Scientist: What surface does this 74-residue minibinder cover? Its target is an OmpH family outer membrane protein from Flavobacteriaceae.

Target: MKEILCVLLLLISLTSFSQELQSPDRILTYGFPYDAQRKAIKFVGKKWGIELYTVADCVVSKKLIDSVETIHTKLWKKMDSIHGVDSEKRFRNEVIAEMKKIEEVNKIFERDRNIKKLLRKIERAKRQASPNLEDVSDDGNIYYWTVNSFEINYSSEFKWKPEFMVRINLAERKTEIIEAE

Starting binder: SKEYMEKILIVMQAAVKELLKNNDHARAKKNYFILVLRELGVDPKKYFPHDDLDGLVPKMYQAIEDVEEMIKNA

Computed backbone of the complex, before any changes:
Amino acid sequence: MKEILCVLLLLISLTSFSQELQSPDRILTYGFPYDAQRKAIKFVGKKWGIELYTVADCVVSKKLIDSVETIHTKLWKKMDSIHGVDSEKRFRNEVIAEMKKIEEVNKIFERDRNIKKLLRKIERAKRQASPNLEDVSDDGNIYYWTVNSFEINYSSEFKWKPEFMVRINLAERKTEIIEAE
Amino acid sequence: SKEYMEKILIVMQAAVKELLKNNDHARAKKNYFILVLRELGVDPKKYFPHDDLDGLVPKMYQAIEDVEEMIKNA
Repeated sequence: MKEILCVLLLLISLTSFSQELQSPDRILTYGFPYDAQRKAIKFVGKKWGIELYTVADCVVSKKLIDSVETIHTKLWKKMDSIHGVDSEKRFRNEVIAEMKKIEEVNKIFERDRNIKKLLRKIERAKRQASPNLEDVSDDGNIYYWTVNSFEINYSSEFKWKPEFMVRINLAERKTEIIEAE
Repeated sequence: SKEYMEKILIVMQAAVKELLKNNDHARAKKNYFILVLRELGVDPKKYFPHDDLDGLVPKMYQAIEDVEEMIKNA
């Protein structure tokens, strides 16, 4: 009885330990894809359980390409078993659709007069503004932005400051600016 | 001066290092890198002819290499 329990506990421990050591499922990209594409892959990937990972290598070698292709082959085989056949094609189509929504959201953000006013205020304070599209709501209608800044001081240290947040309802084409603090 | 150019080179290298750690602020880091190049009298259009992020890291490294050569010849 005790020996059977010890064997079962060892088997449970080995499966738990193995699961903890598994790498997350990832799409690897070389450098920086188009910003809308990168964000679309991130948002669609979250729904699929896939993490976007940028391979930060200044030289793209054949060895790196072969390794990435191997990882992607394993990824889509796994996704086929979870999400049904042709998972890679269906994922790509979802990304294309999300890119179109993000491009429209970017236009709304860029054209907003109140956002422009706040960005010019940051620039006048000798700071570099960094708007970032952070997330999308579960129903796909609300897009969440942060705007942070860092000091333009020609230093190797980036002194970041939160400035404001923006919620964009794409269906209603409405913006809500939320000041940080 | 050679000393100032070396200081700016460190800033350029730091911008790349930060970009490699976190993709989310790539546009802002590119804009800062452009300002840094202008501090040296270098035309940013030589490296960034388009308003996009295509090949951003290799382009930044090319600019860094060119600044290193400028310092060597100063």

Colleague: It covers an aromatic-rich stretch from target F150 to W160, the strand carrying S130 and N132, a loop at F32, and the positively charged R38 and K39 on a helix. All structures and mutation effects here are computed, not measured.

Scientist: Does the binder bind better with E to Y at position 39? That helix 2 glutamate touches and hydrogen-bonds to target Y154.

Colleague: No, the prediction is far worse, so the start remains the current lead. The variant has no reliable pose, so crowding between the two rings is only a guess.

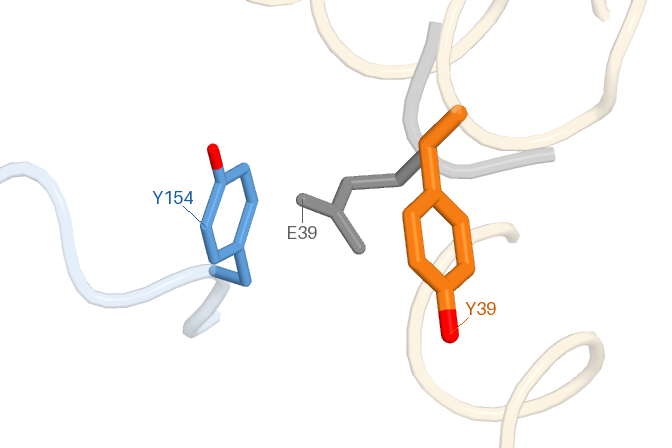
E to Y at position 39 near target Y154, overlaid on the earlier pose, with the old side chain gray, the new orange and the target blue. Each close-up shows one of several predicted models, with close polar atoms joined by dashes; only those that persist from model to model count as bonds in the text.

Scientist: With A to T at position 15, in helix 1, is the complex more or less stable? The alanine grazes target F158.

Colleague: Far more stable, as modelled, and this becomes the current lead. Threonine also only grazes F158, while binder A26 replaces V57 against target F32. These contacts don't explain so large a gain.

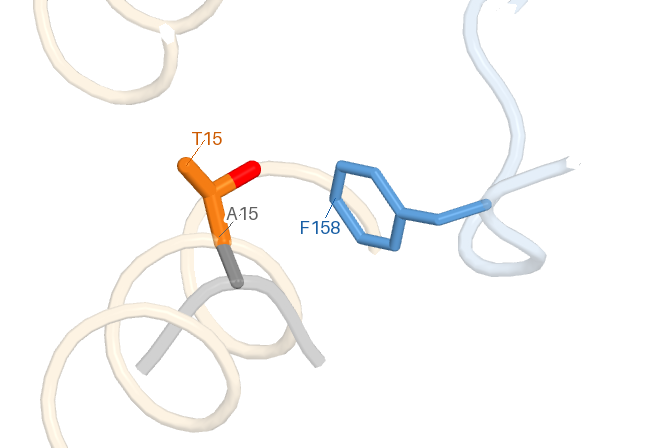
A to T at position 15, with target F158.

Scientist: In what direction, if any, does K to L at position 29 move binding? This helix 2 lysine rests on target F158.

Colleague: Upward, by prediction, and the mutation is kept. Leucine meets both target F150 and F158, and binder E18 gains a hydrogen bond to target W160. A nonpolar side chain probably suits those rings better.

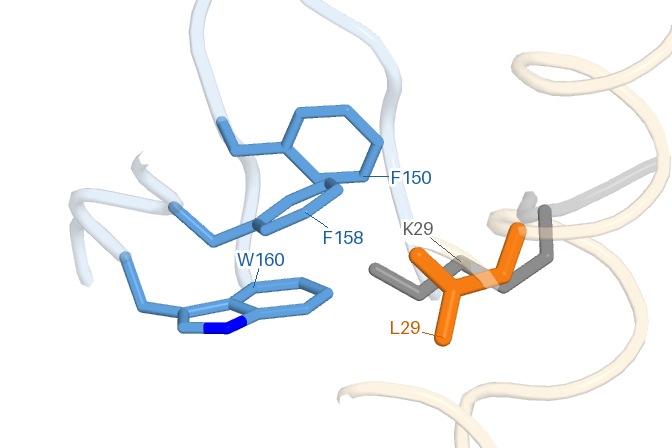
K to L at position 29, with target F150, F158 and W160.

Scientist: Does L to Y at position 53 reduce the binder's hold? That loop leucine just brushes target F32.

Colleague: No, the expected hold is about the same, so leucine stays. Tyrosine reaches target Y34, without evident benefit.

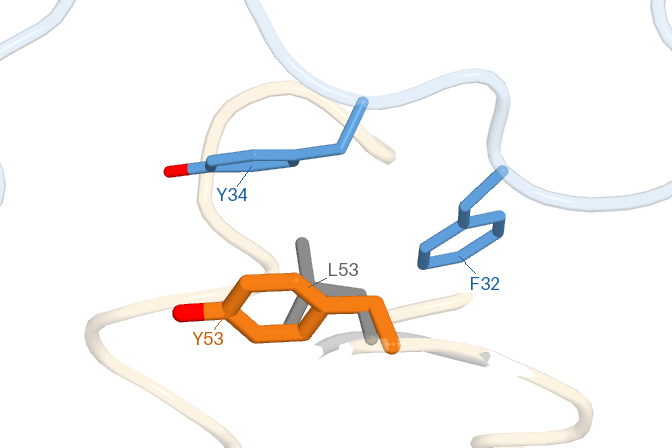
L to Y at position 53, with target F32 and Y34 and the old binder overlaid on the new pose.

Scientist: Which way does binding move with E to V at position 18? This helix 1 glutamate lies against target F158 and hydrogen-bonds to W160.

Colleague: Predicted binding stays flat, and glutamate remains. Valine keeps the F158 contact without the bond, suggesting that bond is dispensable.

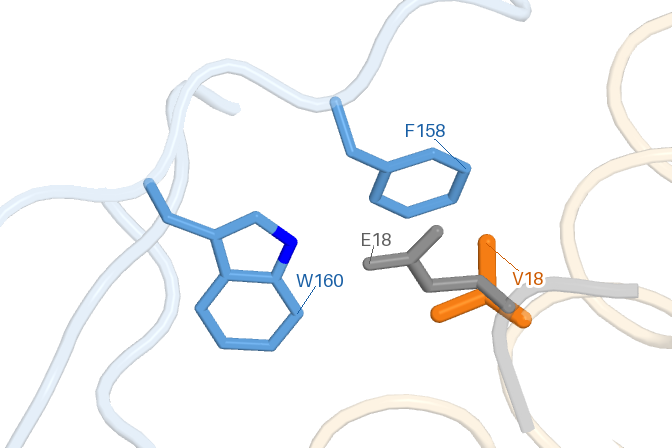
E to V at position 18, with target F158 and W160.

Scientist: Is binding better with H to N at position 25? The loop histidine hydrogen-bonds to target S130 and nestles against it and W160.

Colleague: No, it is computed to be about the same, so histidine stays. Asparagine preserves the S130 bond and W160 contact, which may suffice. Binder L53 also meets target Y34.

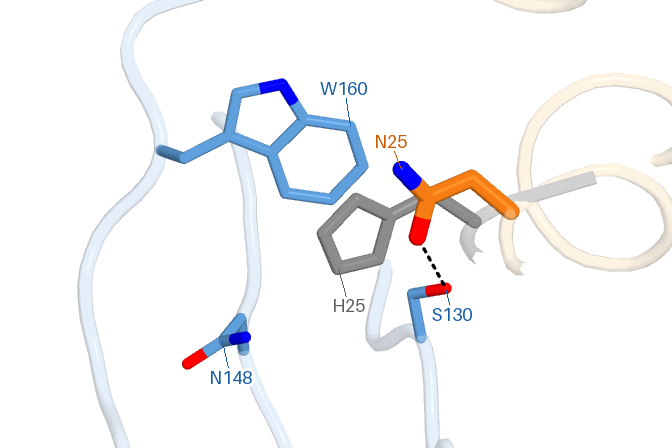
H to N at position 25, with target S130, N148 and W160.

Scientist: Take L to T at position 19, L to S at position 29 and L to Y at position 56, one per helix. The first leucine contacts target F32, the second F150 and F158, and the third skims F32. Is the complex more or less stable?

Colleague: Less stable in the prediction, so the current lead stands. Binder T19 and S29 make no lasting contact, and Y56 still skims F32. Lost hydrophobic packing is plausible, though no single mutation can be blamed.

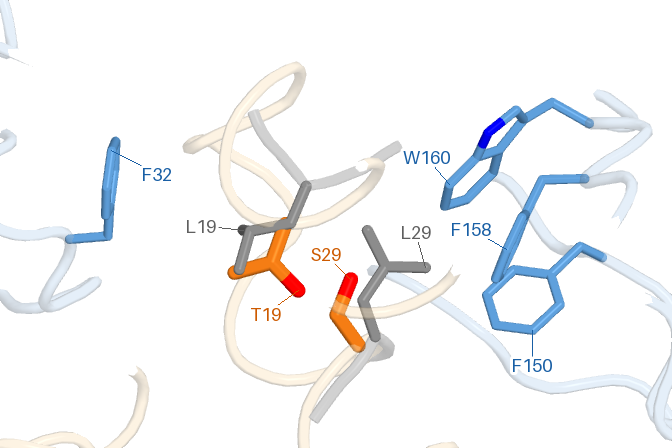
L to S at position 29 and L to T at position 19, with target F32, F150, F158 and W160.

Scientist: Does T to V at position 15 shift binding either way? In the current lead, the threonine now sits against target F158.

Colleague: Modelled binding stays put, and threonine is retained. Valine keeps that contact, and binder Y32 gains packing with target Y154. Their shared branched shape may matter more than threonine's hydroxyl.

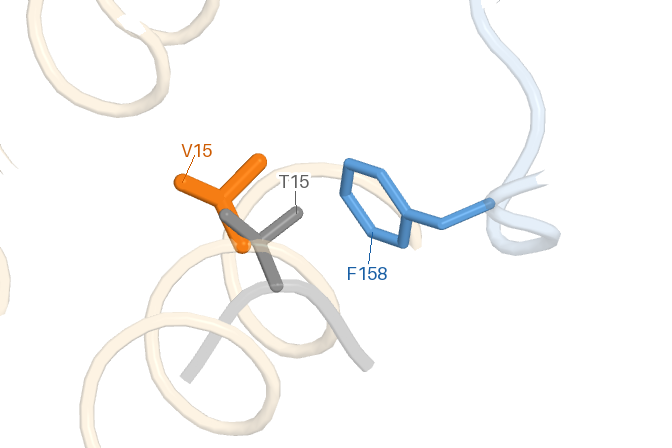
T to V at position 15, with target F158.

Scientist: Does A to I at position 26 loosen the hold? This helix 2 alanine touches target F32.

Colleague: No, the predicted hold is essentially unaffected, and alanine stays. Isoleucine also touches F32, but binder D24 loses its salt bridge to target R38 and hydrogen bond to N132, perhaps offsetting any packing benefit.

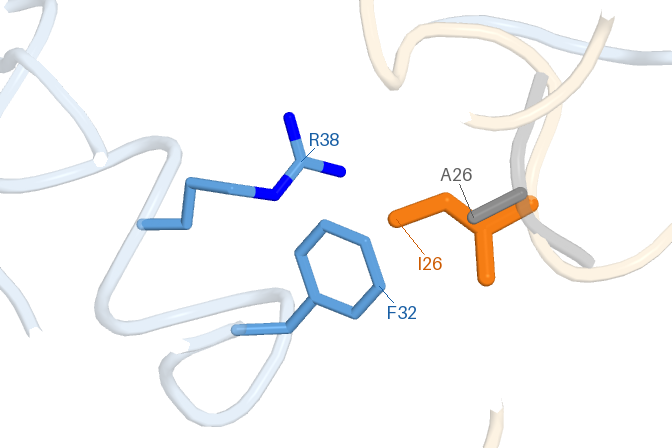
A to I at position 26, with target F32 and R38.

Scientist: Where does binding go with I to K at position 10, N to I at position 23 and Y to R at position 61? The helix 1 isoleucine grazes target S156, the loop asparagine contacts F32, and the helix 3 tyrosine hardly reaches C58.

Colleague: Upward, as computed, and all three enter the current lead. Binder I23 lies against target F32, R38 and T54, binder R61 forms a salt bridge with target D57, and binder K10 still grazes S156. Broader packing and charge pairing could both help, but their effects aren't separated.

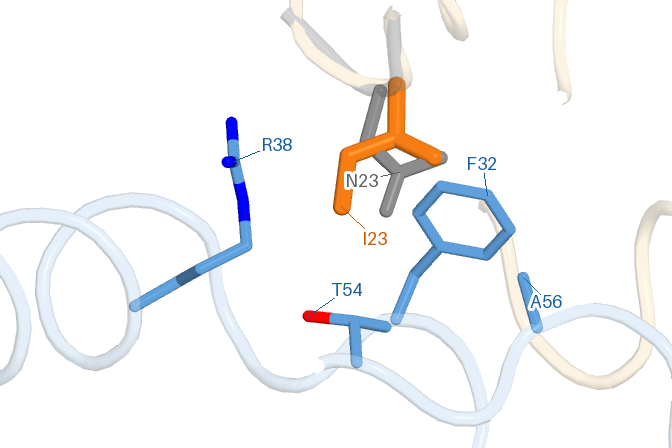
N to I at position 23, with target F32, R38, T54 and A56.

Scientist: Does binding improve with V to I at position 11, A to L at position 14 and E to D at position 18, all in helix 1? The valine contacts target Y154 and S155, the alanine S156, and the glutamate F158 and W160.

Colleague: No, it is predicted to worsen, and none is kept. Those contacts persist, binder P58 meets target V59, and binder E65 pairs with target K2. However, binder Y32 loses its hydrogen bond to the target S155 backbone. Added bulk may nudge that loop.

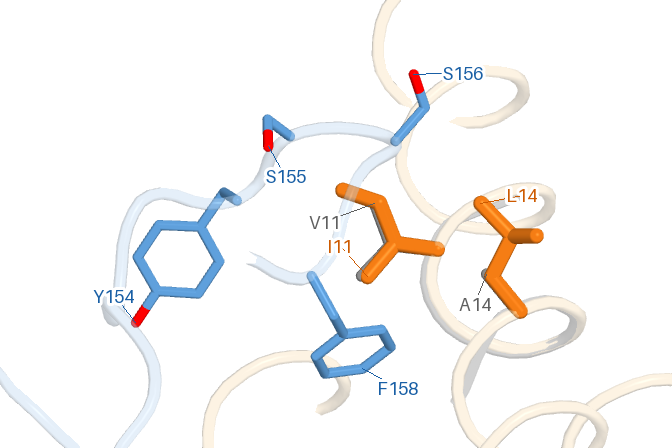
V to I at position 11 and A to L at position 14, with target Y154, S155, S156 and F158.

Scientist: Is the complex more or less stable with V to Q at position 11, V to Y at position 36 and L to Y at position 53? The first valine touches target Y154 and S155, the second, in helix 2, touches Y154, and the leucine brushes F32.

Colleague: Far less stable, as modelled, so the variant is dropped. Glutamine adds a bond to the target Y154 backbone, binder Y36 meets Y154, and binder Y53 meets target F32 and Y34. But binder T15 leaves target F158, and binder D24 and Y32 lose hydrogen bonds to target N132 and S155, respectively. Crowding around Y154 is one possible cause.

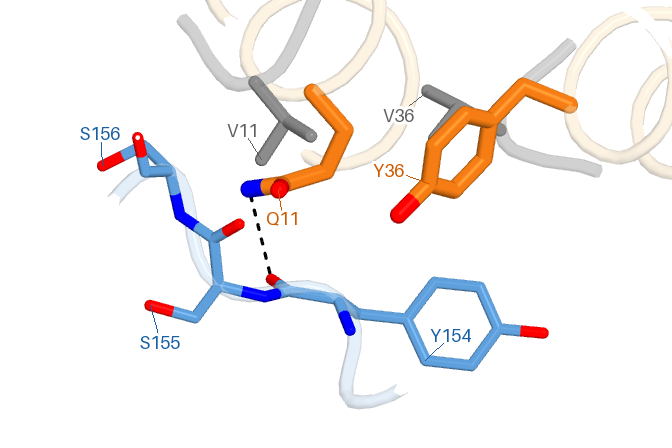
V to Q at position 11 and V to Y at position 36, with target Y154, S155 and S156.

Scientist: In what direction, if any, does V to N at position 11 move binding, replacing that same valine on target Y154 and S155?

Colleague: Neither, by prediction, so valine stays. Asparagine touches Y154 and bonds to the S155 backbone. Binder I8 and Y32 gain packing on Y154, and P58 on target V59. Binder A28 and L35 leave target Q128 and I152, and Y32 loses its S155 bond. Gains and losses may cancel.

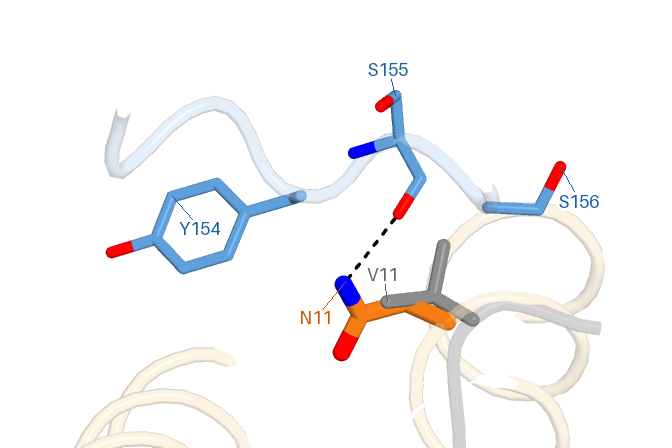
V to N at position 11, with target Y154, S155 and S156.

Scientist: Do L to F at position 19, D to E at position 24 and L to F at position 56 reduce the hold? Both leucines now touch target F32, while the loop aspartate forms salt bridges with R38 and K39 and hydrogen-bonds to N132.

Colleague: Yes, the expected hold is reduced, and the current lead stands. Binder F19 retains F32, F56 has no stable contact, and E24 merely touches N132. Binder I23 also loses target R38 and T54, and binder A26 loses F32. The charge is unchanged, so poorer fit seems likely.

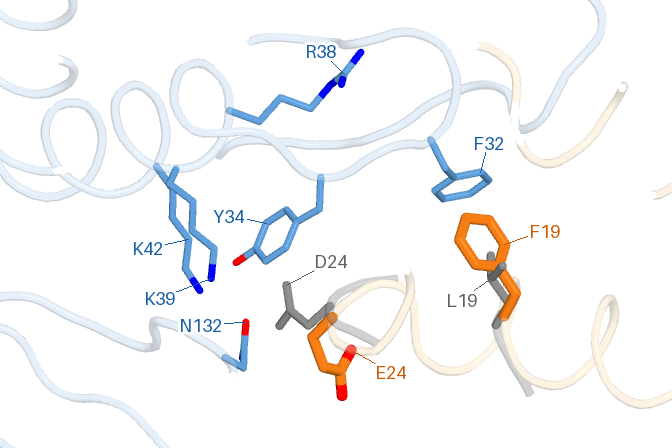
D to E at position 24 and L to F at position 19, with target F32, R38, K39 and N132.

Scientist: Which way does binding move with E to M at position 18, A to Q at position 28 and V to Y at position 57? The glutamate contacts target F158 and W160, the helix 2 alanine Q128 and S130, and the helix 3 valine now F32 and D57.

Colleague: Sharply downward in the prediction, so none is carried forward. Methionine keeps only F158 and tyrosine only F32, while glutamine bonds to target S130 and touches P131. Binder L20 and I23 leave target D57 and R38, and binder D24 loses its N132 bond. Larger residues at 28 or 57 may wedge the surfaces apart.

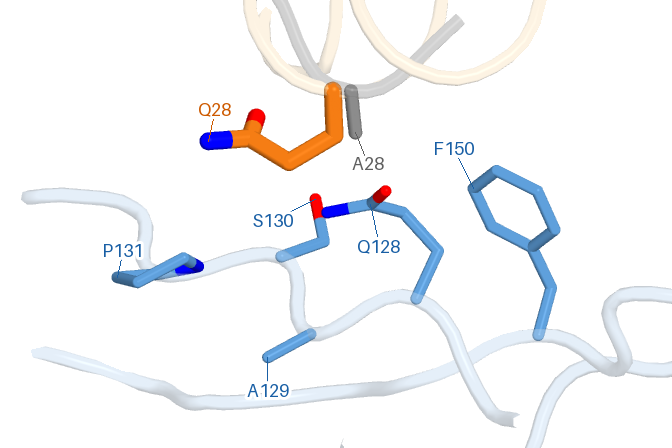
A to Q at position 28, with target Q128, A129, S130, P131 and F150.

Scientist: Is binding better with A to K at position 14, where alanine rests on target S156?

Colleague: No, about the same as computed, so alanine stays. Lysine makes the same contact, and its charged tip may simply face water.

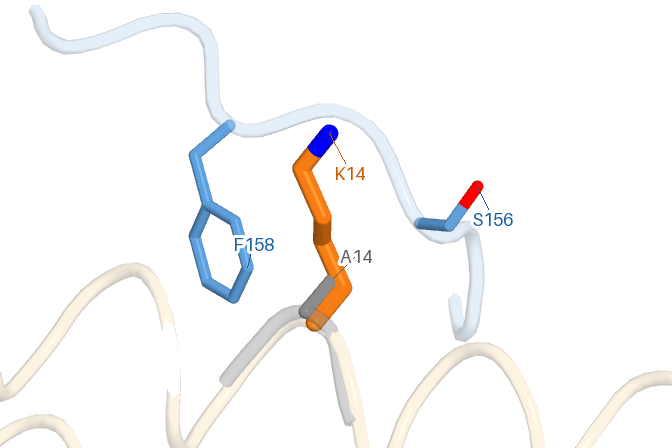
A to K at position 14, with target S156 and F158.

Scientist: With I to L at position 8, is the complex more or less stable? This helix 1 isoleucine scarcely reaches target Y154.

Colleague: About equally stable, as modelled, so isoleucine remains. Leucine settles against Y154, apparently adding little.

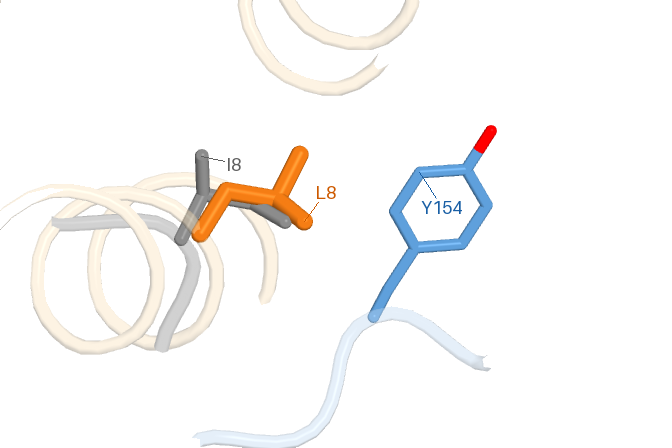
I to L at position 8, with target Y154.

Scientist: Which design ranks best overall?

Colleague: The one carrying K10, T15, I23, L29 and R61. Its interface is confidently modelled, and its predicted binding is far better than the start's.

Final binder: SKEYMEKILKVMQATVKELLKNIDHARALKNYFILVLRELGVDPKKYFPHDDLDGLVPKMRQAIEDVEEMIKNA

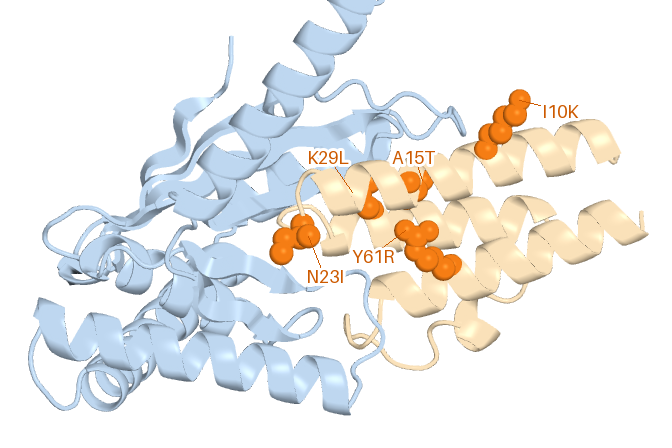
The final complex, with the target pale blue, the binder pale orange and side chains that differ from the start as orange spheres.

Scientist: What does this target want from a binder?

Colleague: The predictions favor compact packing on its aromatic rings: threonine or valine at binder position 15 against target F158, and leucine at 29 against F150 and F158. Binder Y32 shares that patch and bonds to the target backbone, though no variant tests it. Histidine or asparagine at 25 serves target S130.

Less directly, combined mutations support leucine at 19 and isoleucine at 23 on target F32, aspartate at 24 for target R38 and K39, and arginine at 61 for target D57. The predictions disfavor tyrosine at 39 and, less certainly, small polar residues at 19 and 29 or extra bulk at 28, 36 and 57.